Scientist: The target is TsaE, a tRNA threonylcarbamoyladenosine biosynthesis protein from Candidatus Colwellbacteria. Its sequence is: MRMISNSPRTTAAIARVLAKEVFKAKSLVVLGLVGELGAGKTTFIKAFIKGLGSKKKVTSPTFIILRRLPLNAKRDIYHIDAYRVKSKDLLQLGLKEVMTRRNIVLVEWAERVKKVLPKNTIWLKLEHGNNKNERYITINRR

The starting design is a 64-residue minibinder: MTFDEVDKIADESLKDLSPEEYEKEYQRLLKKVFRENGPSPEEREELQIRFQVKVAMYEIGFYD

Modelled complex:
Amino acid sequence: MRMISNSPRTTAAIARVLAKEVFKAKSLVVLGLVGELGAGKTTFIKAFIKGLGSKKKVTSPTFIILRRLPLNAKRDIYHIDAYRVKSKDLLQLGLKEVMTRRNIVLVEWAERVKKVLPKNTIWLKLEHGNNKNERYITINRR
Amino acid sequence: MTFDEVDKIADESLKDLSPEEYEKEYQRLLKKVFRENGPSPEEREELQIRFQVKVAMYEIGFYD
Repeated sequence: MRMISNSPRTTAAIARVLAKEVFKAKSLVVLGLVGELGAGKTTFIKAFIKGLGSKKKVTSPTFIILRRLPLNAKRDIYHIDAYRVKSKDLLQLGLKEVMTRRNIVLVEWAERVKKVLPKNTIWLKLEHGNNKNERYITINRR
Repeated sequence: MTFDEVDKIADESLKDLSPEEYEKEYQRLLKKVFRENGPSPEEREELQIRFQVKVAMYEIGFYD
């Protein structure tokens, strides 16, 4: 199913609502974000993390590949930016330890590291639409 | 009734329906909740987003 967003506010609302559904999960959730630069992946992730109820400020650090954000006693949020890395690099950073329990793992540029992501990864594709503020958001599980 | 309460009722009452049946019954639930006052434009947008996300997540087997 493709969702259409006509503003950053609507994109953030979609992210927040998706976060509430993902929060219900009883096991590991991996979300792979796919899209060109400027498609809104970082904006989506910020709103998603806020929708999970994290009080921590979310920055977009260009040199941090993997960031841990504690959510509660049983769950962590992990934010991975795979723009400049290969699958081997993530394994060396401890990706297998991240992919456990009820963690929520957000992977930007996830197509670059698809080989090390779980088969049940949820794929989020963000595409530019027909005008400046329009985005197409597709959720699937290839 | 709040959006969260609507979602809870839908999760409990509609969980075993096909995507098409879920859509139909969710719309009936919304009409029941907003019958007297109707949703504002902002409320309608929020409900549409909630519906679209739930259907998408259902279609990928997230709730299985």

Where does it sit?

Colleague: Its third helix lies against a hydrophobic patch formed by target I14, V17 and L18 on a helix and M3, I122 and I139 on strands. Target R16, K20, E21 and K24 make a charged rim. All structures here are computed, and each mutation's effect is inferred from a model's assessment of the interface, with nothing measured.

Scientist: The first candidate mutates the binder with Q52M/V55W. Both original residues touch target M1, and Q52 also reaches target M3. What happens?

Colleague: The pair is predicted to be neutral. The new side chains meet the same partners, so extra hydrophobic bulk seems to add little here. The start remains the running best.

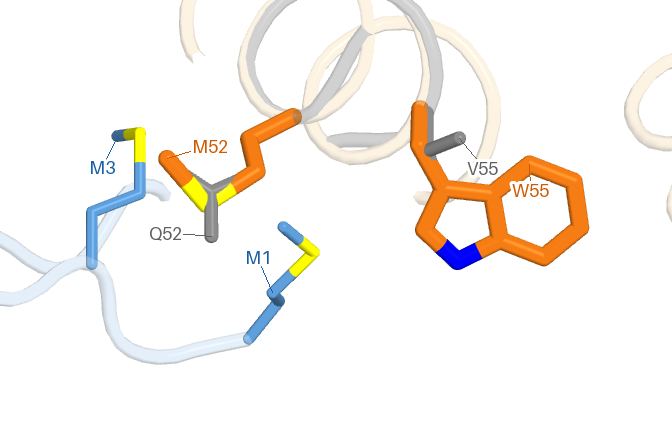
Q52M/V55W beside target M1 and M3, with old side chains gray, new ones orange and target residues blue. Only one of the repeated predictions is pictured each time, with dashes for its possible hydrogen bonds; only those that persist from model to model count as bonds in the text.

Scientist: What about V53P/A56L/F62Y? V53 rests on target M3, V17 and L18, A56 on target M1 and I139, and F62, in the final loop, on target E21, V22, A25 and I122.

Colleague: The calculation strongly disfavors it, and no reliable placement emerges. Proline probably disrupts the main binding helix, though its effect isn't separated from the others.

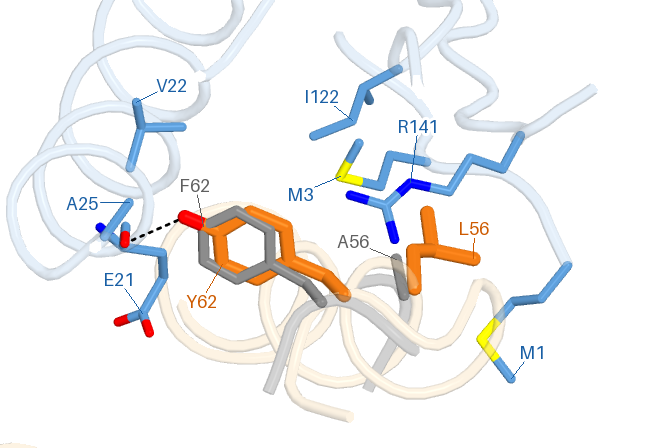
F62Y and A56L near target M1, E21, V22 and I122.

Scientist: Binder R50 lies against target V17, near the like charges of target R16 and K20. How does R50F fare?

Colleague: It is predicted to weaken binding. The charge repulsion is gone, but phenylalanine only grazes V17. Arginine's long, flexible chain may fit this rim better than a rigid ring.

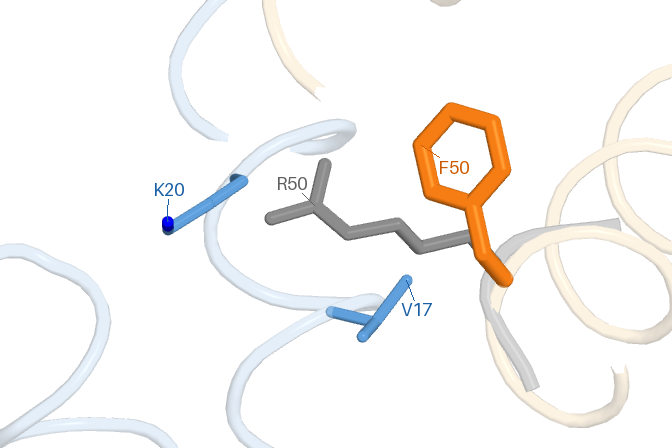
R50F beside target V17 and K20.

Scientist: Next is A56Q/G61L/Y63F. A56 touches target M1 and I139, G61 skims target R141, and Y63 hydrogen-bonds to target E21.

Colleague: Predicted binding is about the same. L61 gains target V22 and I122, while Q56 keeps only M1 and F63 has no lasting partner. Other contacts shift too, and the gains and losses may cancel.

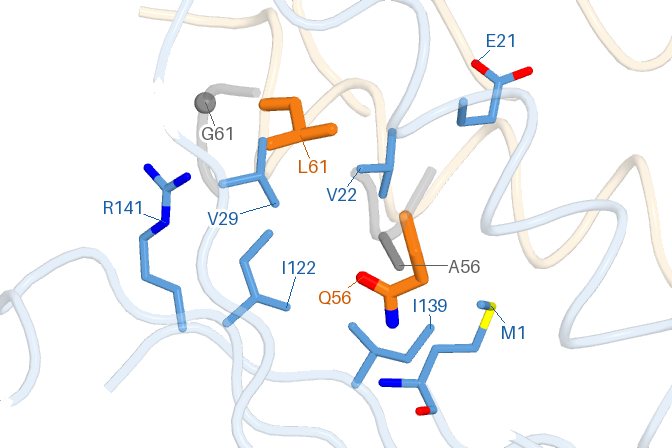
G61L and A56Q near target M1, V22, I122 and I139, with the old binder overlaid on the new pose.

Scientist: And K54W/F62I? K54 lies against target E21 and forms a salt bridge with it, near target K24. F62 covers target E21, V22, A25 and I122.

Colleague: This is predicted to be highly deleterious, with no dependable bound arrangement. Losing both a complementary charge and the loop's aromatic ring may undermine this end of the interface, but neither mutation can be singled out.

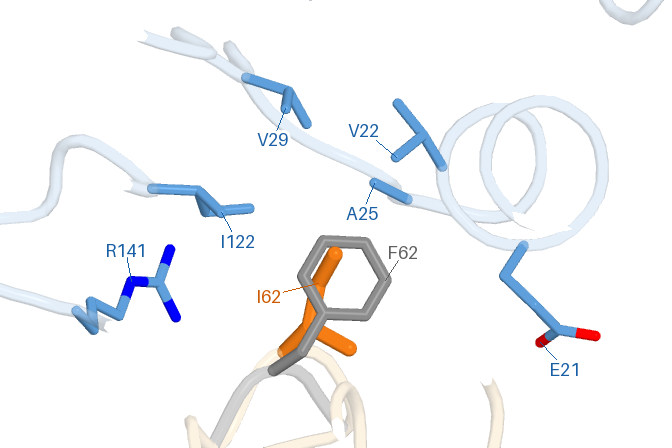
F62I among target E21, V22, A25 and I122.

Scientist: What does A56E do alone, replacing the alanine against target M1 and I139?

Colleague: It comes out neutral in the calculation. E56 touches only target M1, which binder Q52 and V55 no longer reach. Those contacts, and the one to I139, appear dispensable in this setting.

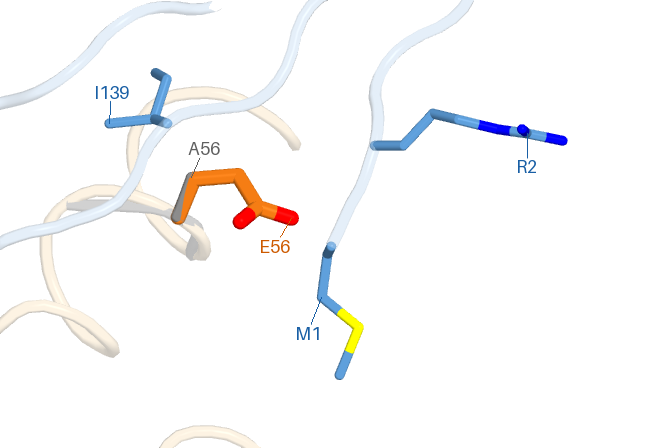
A56E beside target M1, R2 and I139.

Scientist: Then comes D4T/K54I/E59D. K54 has its salt bridge to target E21, while D4 brushes target K20 and E59 brushes target M1.

Colleague: These are predicted to diminish binding. I54 still touches E21 but cannot pair with its charge, and T4 and D59 make no stable contact. A preference for lysine would fit both candidates that replace it, although each carries other mutations.

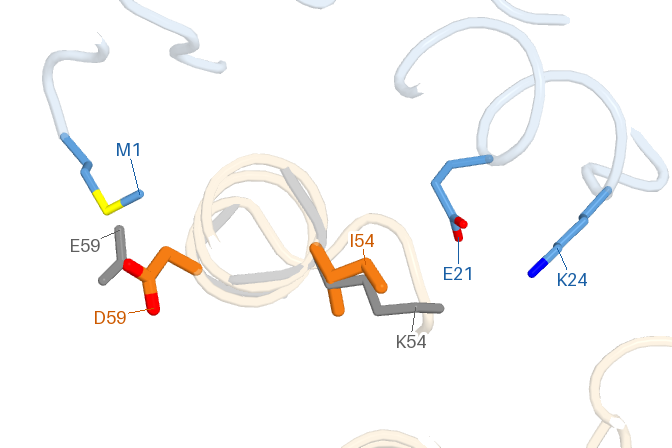
K54I and E59D with target M1, E21 and K24.

Scientist: How about A56I/F62Y? Again, A56 meets target M1 and I139, and F62 meets target E21, V22, A25 and I122.

Colleague: The pair is disfavored by the calculation. I56 adds target M3. Y62 keeps I122 and hydrogen-bonds to the E21 backbone, but leaves V22 and A25, while binder I60 loses I122 and I139. The new contacts may not repay that lost hydrophobic packing.

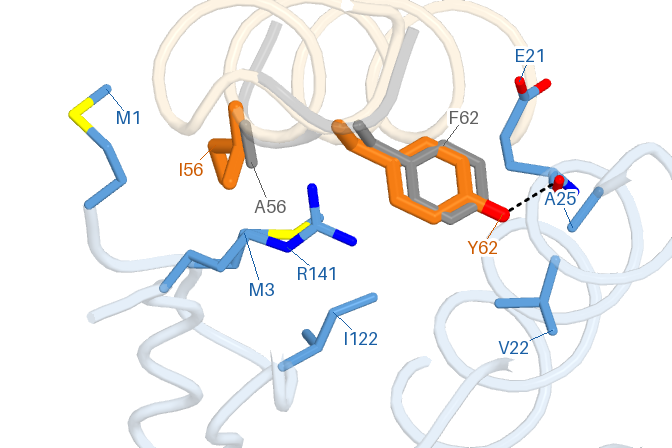
A56I/F62Y near target M1, M3, E21, V22 and I122.

Scientist: E45R/I49L sits earlier in the third helix. E45 forms a salt bridge with target R9 and a hydrogen bond with target T10, and I49 nestles against target A13, I14 and V17.

Colleague: Binding is predicted to weaken. R45 hardly reaches T10, and L49 retains only I14. Reversing the charge near R9 and moving the side chain's branch point could each contribute. The start is still the running best.

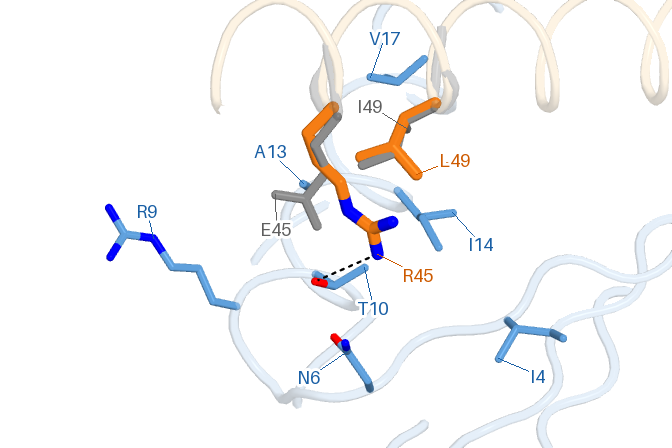
E45R/I49L with target R9, T10, A13, I14 and V17.

Scientist: The binder's own M1 has no lasting contact with the target. What does M1I do?

Colleague: It is predicted to strengthen binding and is carried into the running best. Isoleucine has no steady partner either, so the contacts don't explain the gain.

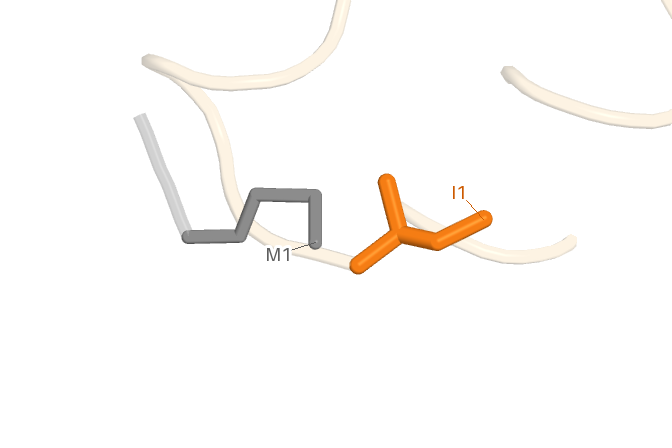
M1I, with the old binder overlaid on the new pose and no target residue close enough to draw.

Scientist: In this new running best, Q52 touches just target M3. What about Q52E?

Colleague: It is predicted to diminish binding sharply. Yet E52 touches target M1 and M3, and binder F62 picks up target A25. Placing a charge against methionines might be costly, but the contacts show no clear cause.

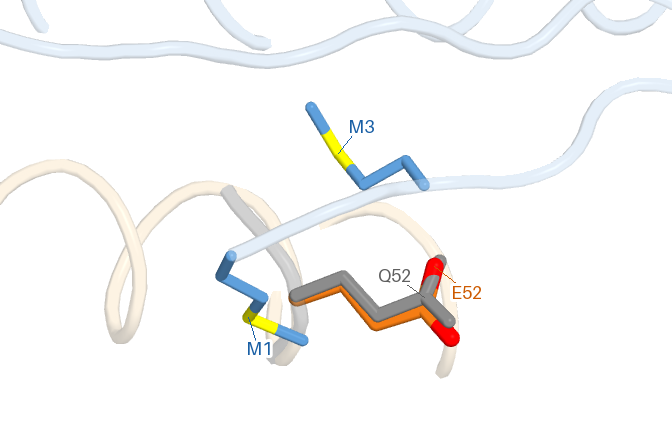
Q52E beside target M1 and M3.

Scientist: And S18T/Q52E? That changes the same glutamine on target M3, plus a loop serine with no regular target partner.

Colleague: The calculation disfavors it, though less severely than Q52E alone. The same contacts appear, and T18 stays off the target. Any softening by threonine is presumably indirect.

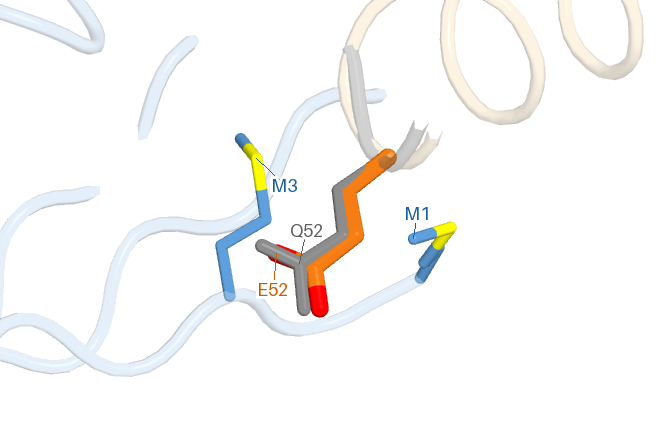
Q52E in this candidate, with target M1 and M3.

Scientist: Binder I60, at the end of the third helix, lies against target I122, I139, N140 and R141. How does I60H do?

Colleague: It is predicted to be deleterious. Histidine adds hydrogen bonds to N140, including its backbone, but leaves R141, which pairs with binder E59. Binder M57 shifts from I139 to I122. This largely hydrophobic spot seems to suit isoleucine better than a polar ring.

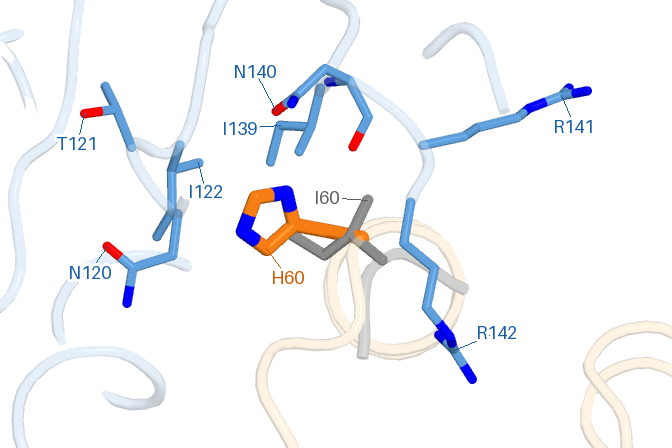
I60H among target I122, I139, N140 and R141.

Scientist: Next is F3P/Y22F/M57L. F3 and Y22, in the first and second helices, have no steady target contacts, while M57 touches target L18 and I139.

Colleague: This candidate is predicted to boost binding, and all three mutations join the running best. L57 sits on target L18 and E21, and binder D7 is no longer close to E21's like charge. P3 and F22 stay off the target. Leucine may fit the target helix better, or the other two may adjust the binder's fold.

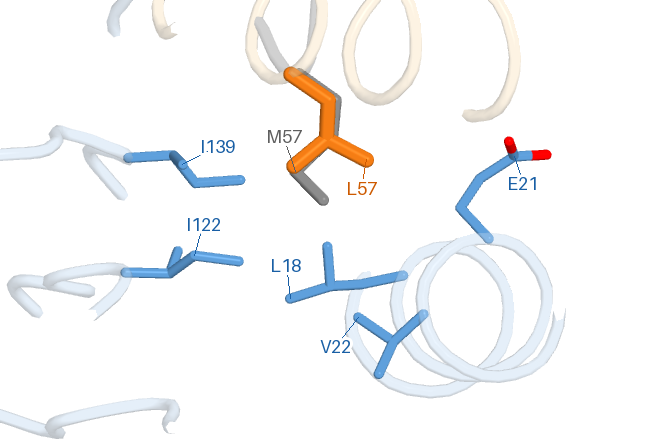
M57L near target L18, E21 and I139.

Scientist: Now Q52 touches target M1 and M3, and A56 touches target I139. What comes of Q52E/A56S?

Colleague: The pair is predicted to be beneficial and becomes part of the running best. Both positions keep their partners, binder F51 gains target M1, and binder D7 replaces D11 as the like charge near target E21. Since Q52E is disfavored in the earlier candidates, its effect seems to depend on context. Serine one turn away might help accommodate it, but the background has changed too.

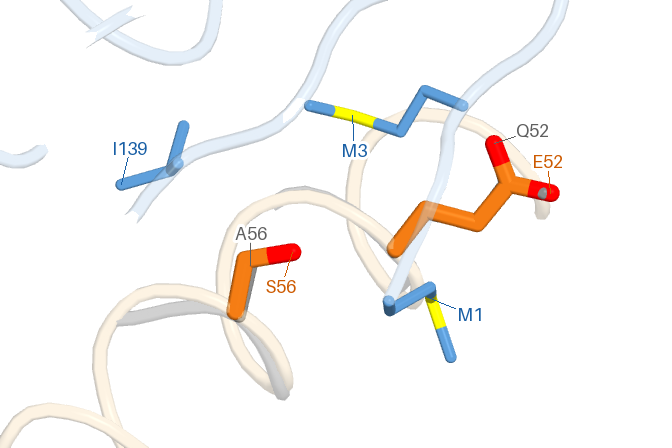
Q52E/A56S beside target M1, M3 and I139.

Scientist: What about S13T/R28A/E46L? Of these, only E46 steadily engages the target, through a salt bridge to R16.

Colleague: The predicted effect is neutral, so the running best stands. L46 just brushes target V17, and T13 and A28 have no steady partners. Salt bridges from binder D11 to target K24 and binder K54 to target E21 also disappear, suggesting that these rim pairs add little here or that their loss is offset.

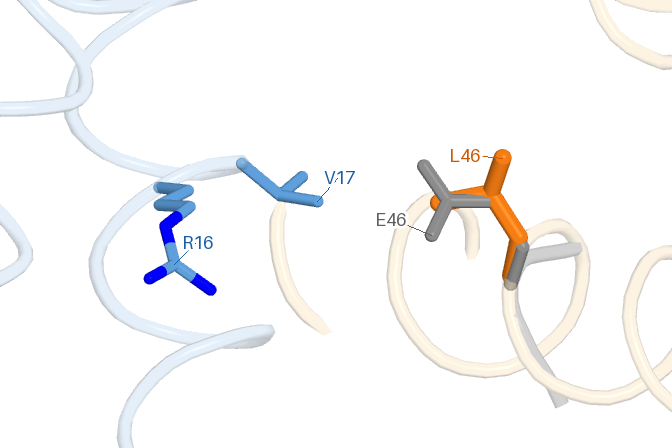
E46L near target R16 and V17.

Scientist: Binder Y26, in the second helix, makes no persistent target contact. What happens with Y26M?

Colleague: Binding is predicted to weaken greatly. M26 also stays off the target, and binder D11 comes near the like charge of target E21, which hardly explains so large an effect. Perhaps the tyrosine helps hold the binder's helices in position.

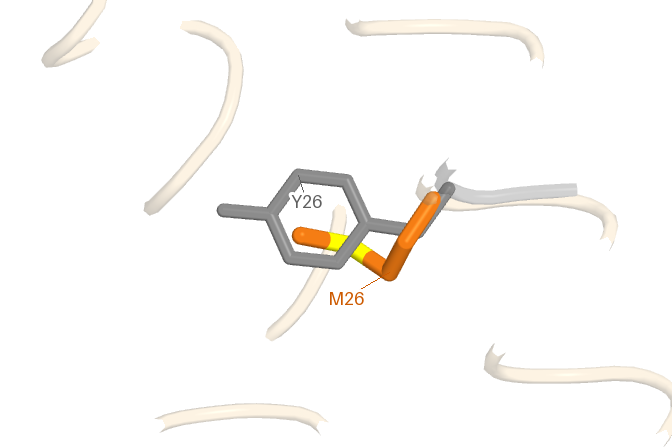
Y26M, with no target residue near enough to draw.

Scientist: And Q27G/R28A/R50K? Q27 and R28, in the second helix, lack steady target partners. R50 rests on target V17, near target R16 and K20.

Colleague: The combination is disfavored by the calculation. K50 keeps V17 without the close like charges, and G27 and A28 remain off the target. Glycine may loosen the helix, or arginine may fit better, as R50F also suggests.

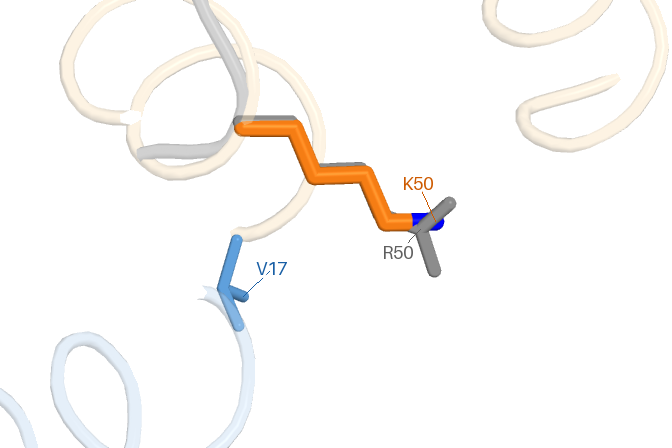
R50K beside target V17.

Scientist: Which design comes out best overall?

Colleague: The one carrying M1I/F3P/Y22F/Q52E/A56S/M57L. It is strongly favored over the start, with a confidently predicted interface. Its sequence is: ITPDEVDKIADESLKDLSPEEFEKEYQRLLKKVFRENGPSPEEREELQIRFEVKVSLYEIGFYD

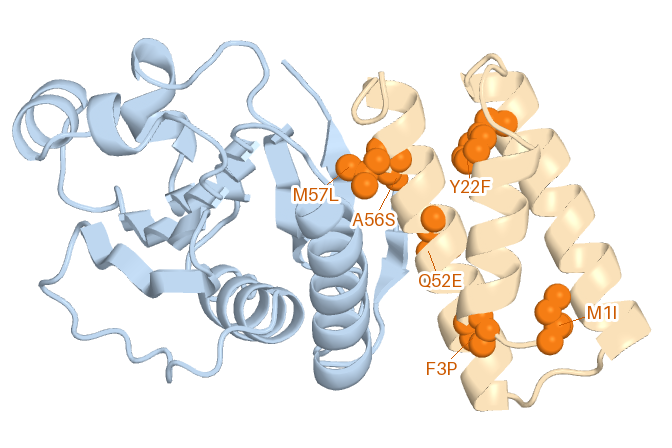
The whole final complex, with the target pale blue, the binder pale orange and side chains that differ from the start as orange spheres.

Scientist: So what does this target want from a binder?

Colleague: The predictions favor a helix with an aliphatic face: I49 on target A13, I14 and V17, V53 and L57 around target L18, and I60 against target I122. Just beyond it, F62 lays an aromatic ring on target V22 and I122.

At the rim, the favored design keeps E45 hydrogen-bonded to target T10, the long R50 over target V17, and K54 and Y63 at target E21, though some salt bridges appear expendable. Binder position 56 tolerates polar side chains, while glutamate at 52 is favored only alongside S56 in the later background.

The predictions argue against phenylalanine at binder position 50, histidine at 60 and methionine in place of Y26, even though that tyrosine lies outside the interface. Proline at 53, the E45R/I49L pair and replacements for K54 or F62 also look best avoided, although that evidence comes only from combined mutations.